A binder for this site had to solve a mixed chemical problem. Across a short stretch of strand, loop and helix, aromatic rings and aliphatic side chains lay beside polar and charged groups, so burying greasy surface had to be reconciled with finding partners for the polar atoms. The target was a bacterial SCP orthologue domain-containing protein from Microbispora, or possibly one domain of it. Every structure and binding outcome described here was predicted by a computer model, and none was measured.

The target sequence was: MYEQYLHGVPEAADTVRRWARTTARQHHPALADECERIIARLVADAVPRTPADGLIKVVIIPSLTGLRIEVGDPGDPVPSGAGSEWAEVSTLAASFGASRTAQGHRAWAELRKPTRAGGDVR

The starting binder, a 118-residue nanobody, was: EVQLVESGGGLVQPGGSLRLSCAASDYTSGIVTMGWYRQAPGKGREFVAAITFSGITNYADSVKGRFTISRDNSKNTVYLQMNSLRAEDTAVYYCAAGVSPRKPKLYWGQGTQVTVSS

A model of the two together, with the target as the first chain:
């Protein structure tokens, strides 16, 4: 499990992209582009909910079958513009979601490594 | 409760350099991020730079290429090397730290004045 705490600033999305790509390459190189795109989108969505003294928690959880990405922030209810902001996530992720938590808001996405001849893993 | 002690502020000429330090103490949990913010008179507090525990850095566009943030993990100390200083860099600089697993929020130092003579 890999985690980072980000300042709730617009620049956080660029920071998390590099970290996510590097982390994904260590476990599932074929998922590095998707991981980078998804986590940046989830962090960008979290920034406006995050107050000046708040932090965004990002987590990457590798498994044999892929990567799970989680992004938590201390903010208020679901953002009003969620549809178009999630279009890329819905295209790239095997599954995704968001919920309200005791600590605020949590978004998540699951990526699966490609199934190729001799490499189907569940 | 974490305590943050800044040092290194002062008066410099344009084009000059300063190095700010911030040491964290009195913490019972891990520091997961540290950074610098600044506030000029009559303005809101703005982000300057941050560094995560793993060493990932992030900078405001206005300081990229001039400022460098670094961290000594063994001392829980963050540094801001400020080069090519300009009048618009004049501000009170605040150290900030995020501490896990308590509330995911920033703790602030008292600030150190940086003045760049115009």
């Amino acid at each position: 499990m890999y985690e980072q705490y980000l300042h709730g600033v617009p620049e956080a999305a660029d920071t998390v992209r590099r970290w996510a790509r590097t982390t994904a390459r260590q476990h599932h190189p074929a998922l590095a582009d998707e991981c980078e795109r998804i986590i940046a989108r989830l962090v960008a969505d979290a920034v406006p909910r995050t107050p000046a003294d708040g932090l965004i928690k990002v987590v990457i959880i590798p498994s044999l079958t892929g990567l799970r990405i989680e992004v938590g922030d201390p903010g208020d209810p679901v953002p009003s513009g969620a549809g178009s902001e999630w279009a890329e996530v819905s295209t790239l992720a095997a599954s995704f979601g968001a919920s309200r938590t005791a600590q605020g808001h949590r978004a998540w996405a699951e990526l699966r490594k490609p199934t190729r001849a001799g490499g189907d893993v569940r | 409760e974490v305590q943050l002690v800044e040092s290194g502020g002062g008066l410099v000429q344009p084009g000059g350099s300063l190095r700010l330090s911030c040491a964290a103490s009195d913490y019972t949990s891990g520091i997961v991020t540290m950074g610098w913010y600044r506030q000029a008179p009559g303005k809101g507090r703005e982000f300057v730079a941050a560094i995560t525990f793993s060493g990932i850095t992030n900078y405001a566009d206005s300081v990229k290429g001039r400022f460098t943030i670094s961290r000594d993990n063994s001392k829980n100390t963050v540094y801001l090397q400020m080069n090519s200083l300009r009048a618009e860099d004049t501000a009170v600089y605040y150290c900030a730290a995020g501490v896990s697993p308590r509330k995911p929020k920033l703790y602030w130092g008292q600030g150190t004045q940086v003045t760049v003579s115009s």

Residues are numbered sequentially along each chain, without an antibody numbering scheme. Each mutant carried a single replacement and was compared with the parent, meaning the best design up to that point.

The first mutant changed the binder's Thr33, in CDR1, to Leu. The threonine had hydrogen-bonded to target His7 and rested against both His7 and Leu55. The prediction marked this replacement as strongly affinity-lowering. The model could not place the mutant reliably, so no new contacts could be read. Leucine is larger and has no hydroxyl, and either difference may have mattered beside the histidine.

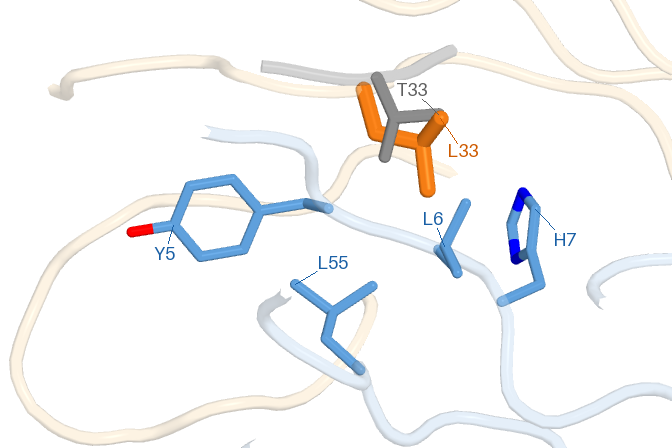
Thr33 to Leu near target Tyr5, Leu6, His7 and Leu55, with the old side chain in gray, the new one in orange and the target's residues in blue. These views use one predicted model apiece and draw its polar contacts as dashes; the text goes by what most predictions agree on, which may be fewer bonds.

In CDR2, the binder's Ile56, which lay against target Gln4 and Trp19, became Arg. As a variant of the parent, this was a much weaker predicted binder. No dependable complex emerged. A long, charged side chain was probably a poor substitute for a compact hydrocarbon next to the tryptophan ring.

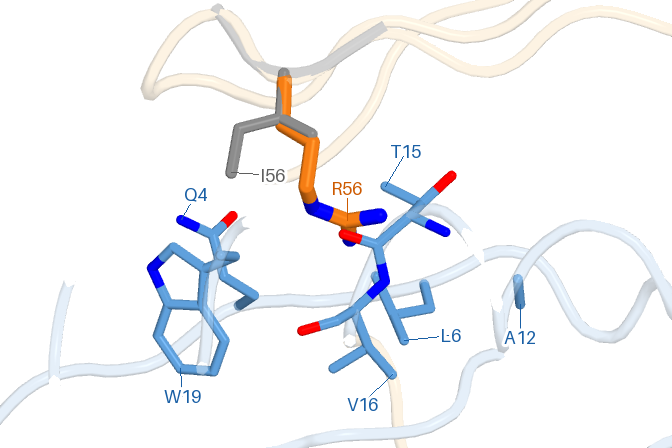
Ile56 to Arg, laid onto the parent's pose, with target residues including Gln4, Thr15 and Trp19.

Tyr59 to Val altered a CDR2 residue that only grazed target Glu11. According to the prediction, the binder became no better or worse at holding the target, and the parent was kept. Valine brushed Glu11 just as lightly, suggesting that the aromatic ring had contributed little.

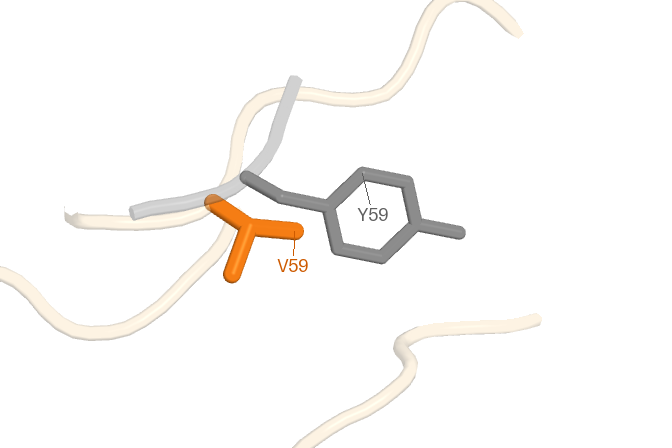
Tyr59 to Val, with no target residue close enough to be drawn.

Ile56 to Leu returned to the binder residue beside target Gln4 and Trp19. Here, predicted binding got better, and the mutant became the parent. Leucine kept the contact with Trp19 and leaned on Thr15 in place of Gln4. The two isomers are similarly hydrophobic, so the gain probably came from shape: branching one carbon farther from the backbone may have suited the face of the target's helix.

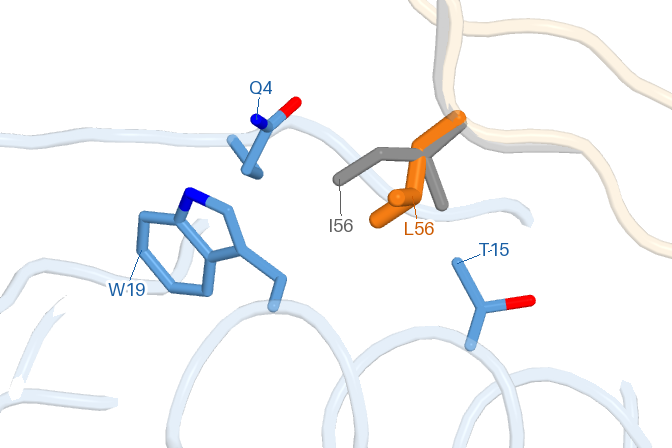
Ile56 to Leu, with target Gln4, Thr15 and Trp19.

In CDR3, the binder's Gly98, which made only glancing contact with target Leu55, was replaced by Tyr. The predicted affinity of this mutant came out far behind the parent's. Its position on the target was left uncertain. Glycine has no side chain, and there may simply have been no space for a ring.

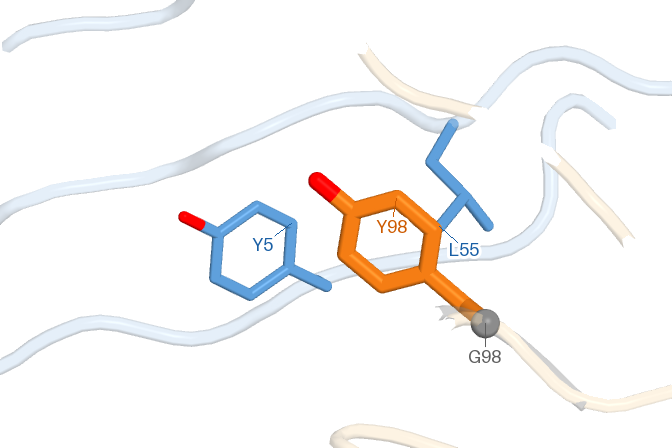
Gly98 to Tyr, laid onto the parent's pose, with target Tyr5 and Leu55.

Gly98 to Arg put a flexible, charged side chain at the same spot near target Leu55. This replacement was predicted to lower affinity sharply, again without a trustworthy binding arrangement. Since two chemically different large residues fared alike, the likely cause was their bulk, or the loss of a backbone shape that glycine allowed.

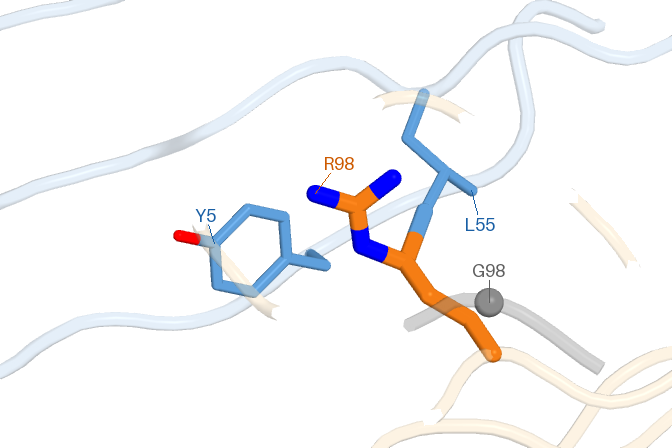
Gly98 to Arg, with target Tyr5 and Leu55.

Thr33 to Lys replaced the binder residue that hydrogen-bonded to target His7 and touched Leu55. Relative to the parent, the mutant was expected to be a far weaker binder, and the model found no convincing way to dock it. Lysine can donate hydrogen bonds, but its amine sits at the end of a long chain. Taken with the leucine result, this suggested a need for a short side chain with a polar group near the backbone.

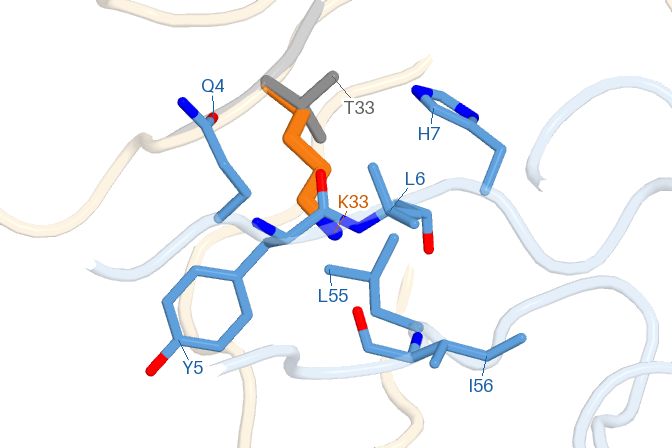
Thr33 to Lys, laid onto the parent's pose, with target residues including Tyr5, His7 and Leu55.

The binder's Ser100, in CDR3, formed a hydrogen bond to target Tyr5 and was changed to Tyr. In the model, this left the binder about as good at holding the target, and the parent stayed. The new ring settled against Tyr5, but the hydrogen bond disappeared, and binder Pro104 no longer pressed on target Leu55. The gain and the losses may have roughly cancelled.

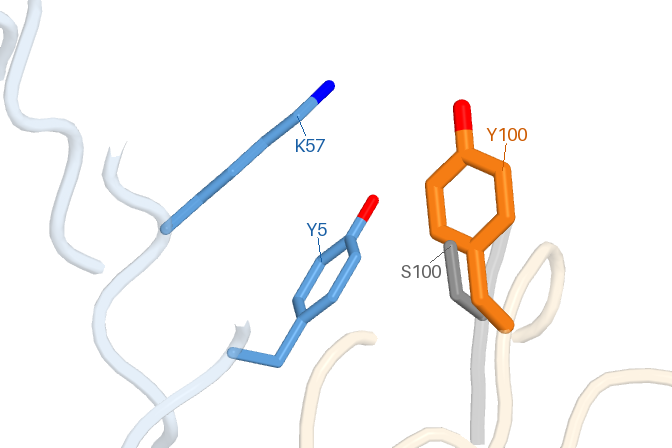
Ser100 to Tyr, with target Tyr5 and Lys57.

Tyr59 to Asn tried a small polar residue at the binder position that skimmed target Glu11. Computed binding stayed about where it was, and the replacement was not carried forward. Asparagine was as marginal a contact as tyrosine and valine had been, which pointed to a tolerant position at the rim of the interface.

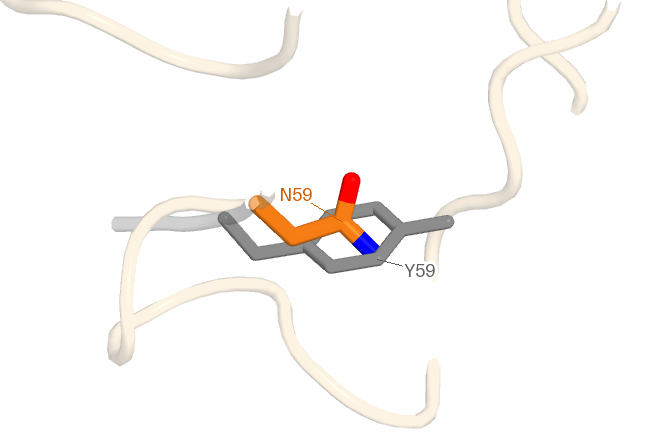
Tyr59 to Asn, with no target residue near enough to be shown.

Leu106 to Arg changed a CDR3 residue that nestled against target His7, Asp53 and Leu55 and shared a backbone-to-backbone hydrogen bond with Asp53. Set against the parent, the modelled affinity fell far behind. No reliable complex was obtained. A nearby aspartate can make arginine look attractive, but leucine's role here was probably a snug nonpolar fit that a long, charged side chain could not reproduce.

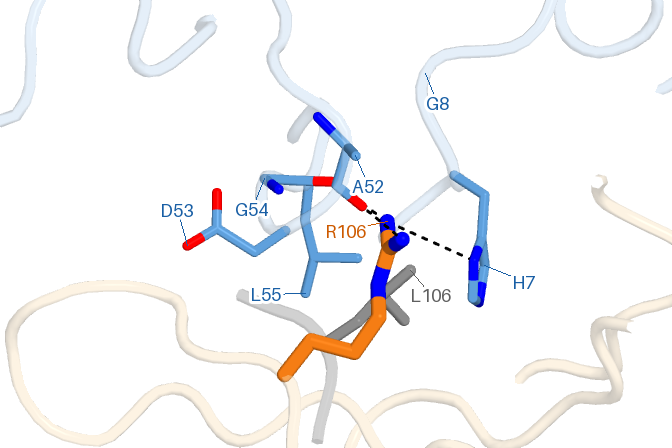
Leu106 to Arg, with target residues including His7, Asp53 and Leu55.

Ser100 to Thr added a methyl group to the binder residue that hydrogen-bonded to target Tyr5. The prediction classed this replacement as affinity-enhancing, and it passed into the parent. Threonine lay against Tyr5 without the hydrogen bond, while binder Pro104 lost its backbone hydrogen bond to target Leu55. The contacts alone did not explain the gain, though a small branched residue may have met the ring more comfortably than a bulky tyrosine had.

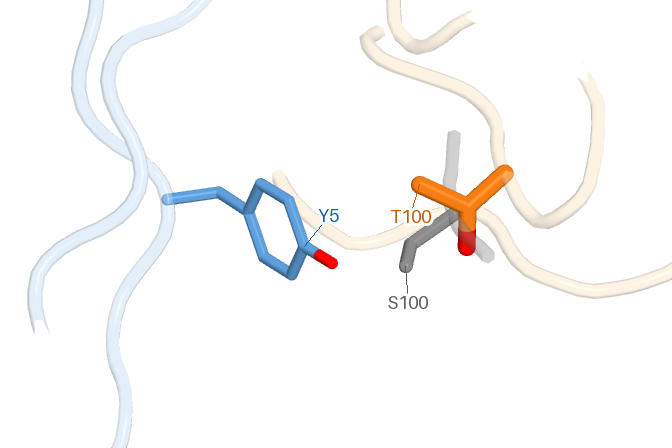
Ser100 to Thr, with target Tyr5.

In CDR1, the binder's Gly35, only just within reach of target His7, became Arg. Compared with its parent, this mutant was a much weaker binder in the calculation, with no well-defined placement. Position 35 lies between Thr33 and Tyr37, the binder's hydrogen-bond partners for His7, so a large side chain probably intruded on the histidine's space.

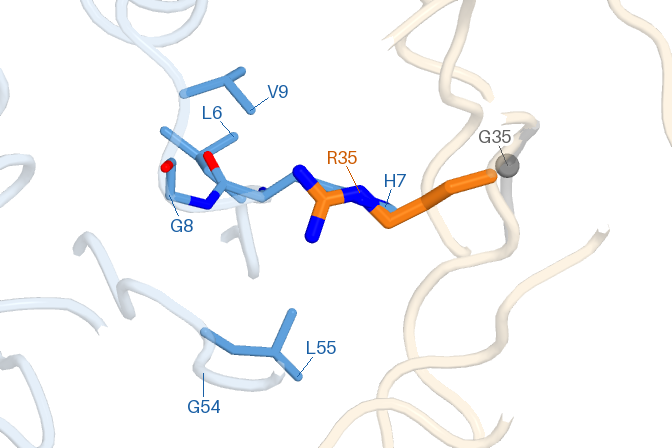
Gly35 to Arg, laid onto the parent's pose, with target residues including His7, Val9 and Leu55.

Thr33 to Leu was then made in the parent carrying Leu56 and Thr100, where the threonine touched and hydrogen-bonded to target His7. According to the prediction, it made the binder far worse at holding the target. This time a complex could be read: leucine contacted target Tyr5, Leu6, His7 and Leu55, but the hydrogen bond was gone. Broader nonpolar contact apparently could not make up for that specific polar pairing.

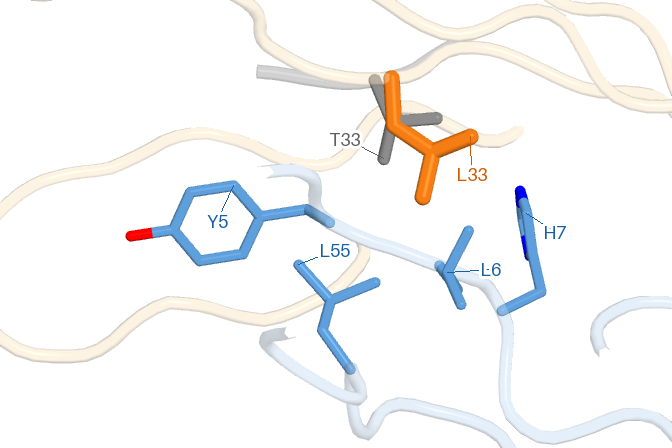
Thr33 to Leu in the Leu56 and Thr100 background, with target Tyr5, Leu6, His7 and Leu55.

Leu106 to Phe offered an aromatic ring at the binder position flanked by target His7, Asp53 and Leu55. For this replacement, predicted binding got much worse, and the model did not settle on a credible complex. With arginine and phenylalanine both disfavored, hydrophobicity alone seemed insufficient; leucine's size and shape probably mattered too.

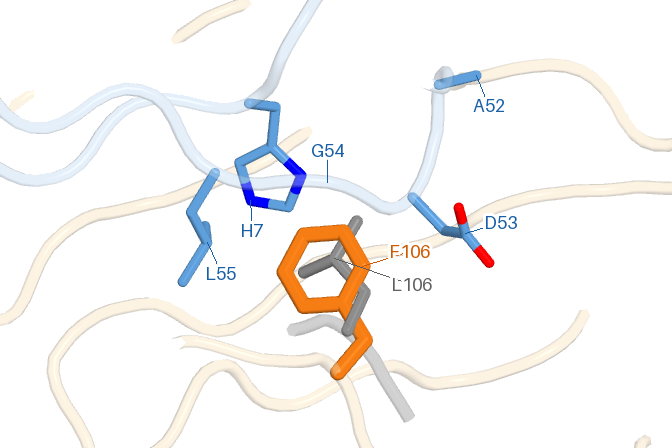
Leu106 to Phe, with target residues including His7, Asp53 and Leu55.

In CDR2, the binder's Asn58, which sat against target Glu11 and Thr15 and hydrogen-bonded to Thr15, was replaced by Thr. The computed affinity came out far ahead, making this mutant the parent. Threonine kept the same contacts and a hydrogen bond to Thr15, while binder Asp61 now lay near the like-charged target Glu11, ordinarily a drawback. These contacts did not account for so large a gain. Possibly the β-branched threonine steadied its own strand and fitted the target's helix more closely.

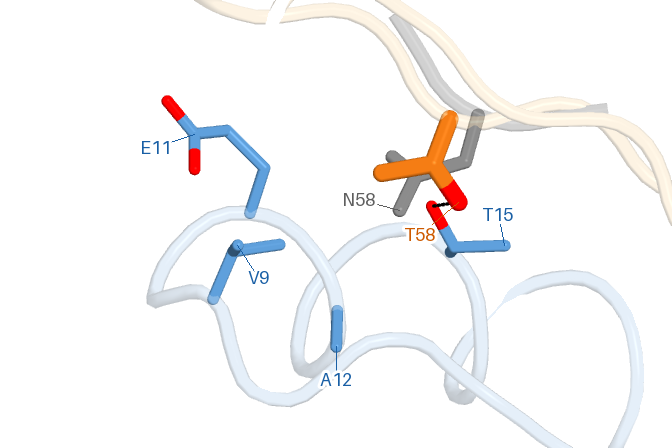
Asn58 to Thr, with target Val9, Glu11, Ala12 and Thr15.

Thr33 to Leu was also made in this parent, whose threonine hydrogen-bonded to target His7 and touched His7 and Leu55. The model rated it as strongly affinity-lowering. Leucine reached target Tyr5, His7 and Leu55, once more without the hydrogen bond. The same result in three backgrounds suggested a local requirement that improvements elsewhere did not relieve.

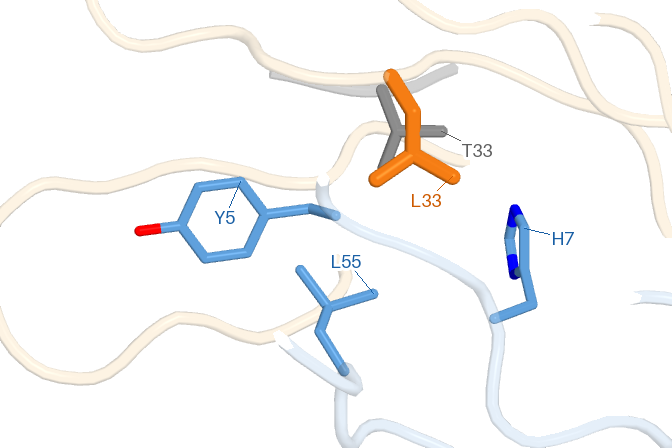
Thr33 to Leu in the background that included Thr58, with target Tyr5, His7 and Leu55.

Thr58 to Asp changed the binder residue that contacted target Glu11 and hydrogen-bonded to Thr15. As a variant of the parent, it was predicted to be a far weaker binder, and its docking was unreliable. Aspartate is nearly the same shape as the original asparagine, so charge was the likely culprit: its carboxylate would have sat beside that of Glu11.

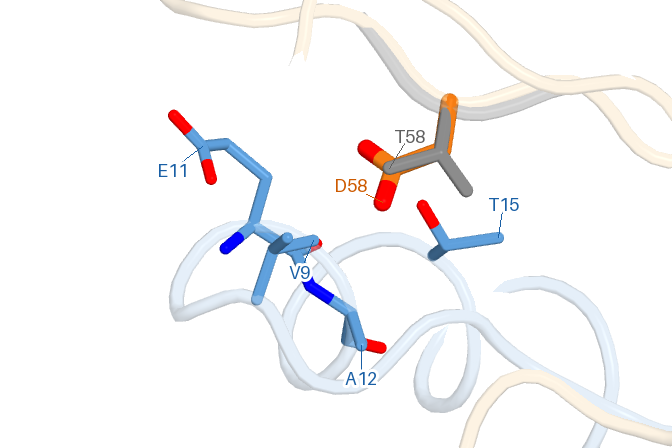
Thr58 to Asp, laid onto the parent's pose, with target Val9, Glu11, Ala12 and Thr15.

Thr57 to Glu altered a CDR2 residue that made backbone hydrogen bonds with target Thr15 and Arg18. By the prediction, the binder held the target neither better nor worse, and the parent was retained. The backbone bond to Arg18 persisted, the one to Thr15 did not, and no salt bridge appeared. A residue that engages through its backbone may depend little on its side chain.

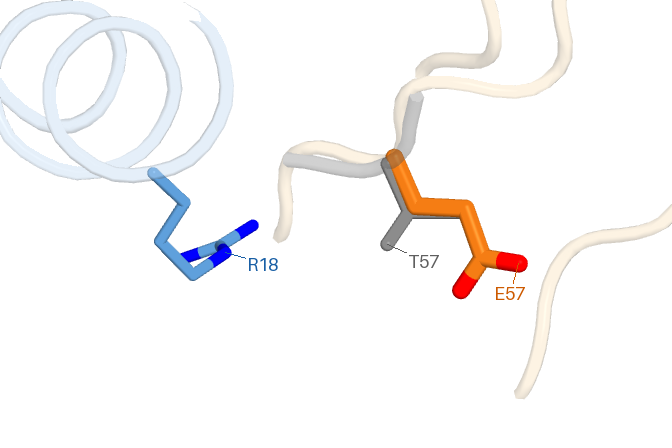
Thr57 to Glu, with target Arg18.

The best design overall therefore combined Ile56 to Leu, Ser100 to Thr and Asn58 to Thr. Its interface was modelled with confidence, and its predicted binding was far better than that of the starting nanobody.

Its sequence was: EVQLVESGGGLVQPGGSLRLSCAASDYTSGIVTMGWYRQAPGKGREFVAAITFSGLTTYADSVKGRFTISRDNSKNTVYLQMNSLRAEDTAVYYCAAGVTPRKPKLYWGQGTQVTVSS

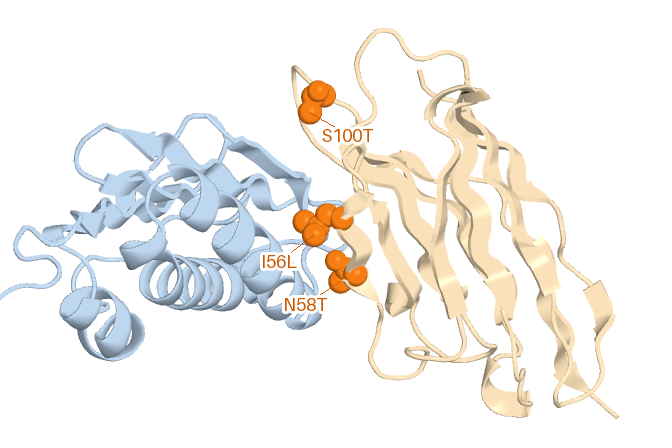
The whole final complex, with the target in pale blue, the binder in pale orange and the side chains that differ from the start as orange spheres.

Around target His7, the predictions favored a close, precise enclosure. Binder Thr33 and Tyr37 supplied hydrogen bonds, Phe47 and Ala50 lined the site, and Leu106 lay against target His7, Asp53 and Leu55 while pairing its backbone with Asp53. Of the residues tried, the small hydroxyl-bearing threonine suited position 33 best, and the aliphatic leucine suited position 106.

Along the target's helix, they favored a nonpolar leucine at binder position 56, facing Thr15 and Trp19, and a small, neutral hydrogen-bonding threonine at 58, facing Glu11 and Thr15. On the target's strand, Tyr5 was best served by a compact threonine at binder position 100, alongside Val32 and Pro104. Binder Thr52 and Ser54 hydrogen-bonded to target Gln4, though neither was varied. Positions 57 and 59 tolerated the replacements tried without gaining from them.

The predictions argued against large side chains in place of binder Gly35 and Gly98, longer ones at 33, arginine at 56 or 106, an aromatic ring at 106, and a negative charge at 58. What they favored for this target was modest reshaping of residues already in contact, with the hydrogen bonds to its His7 left intact.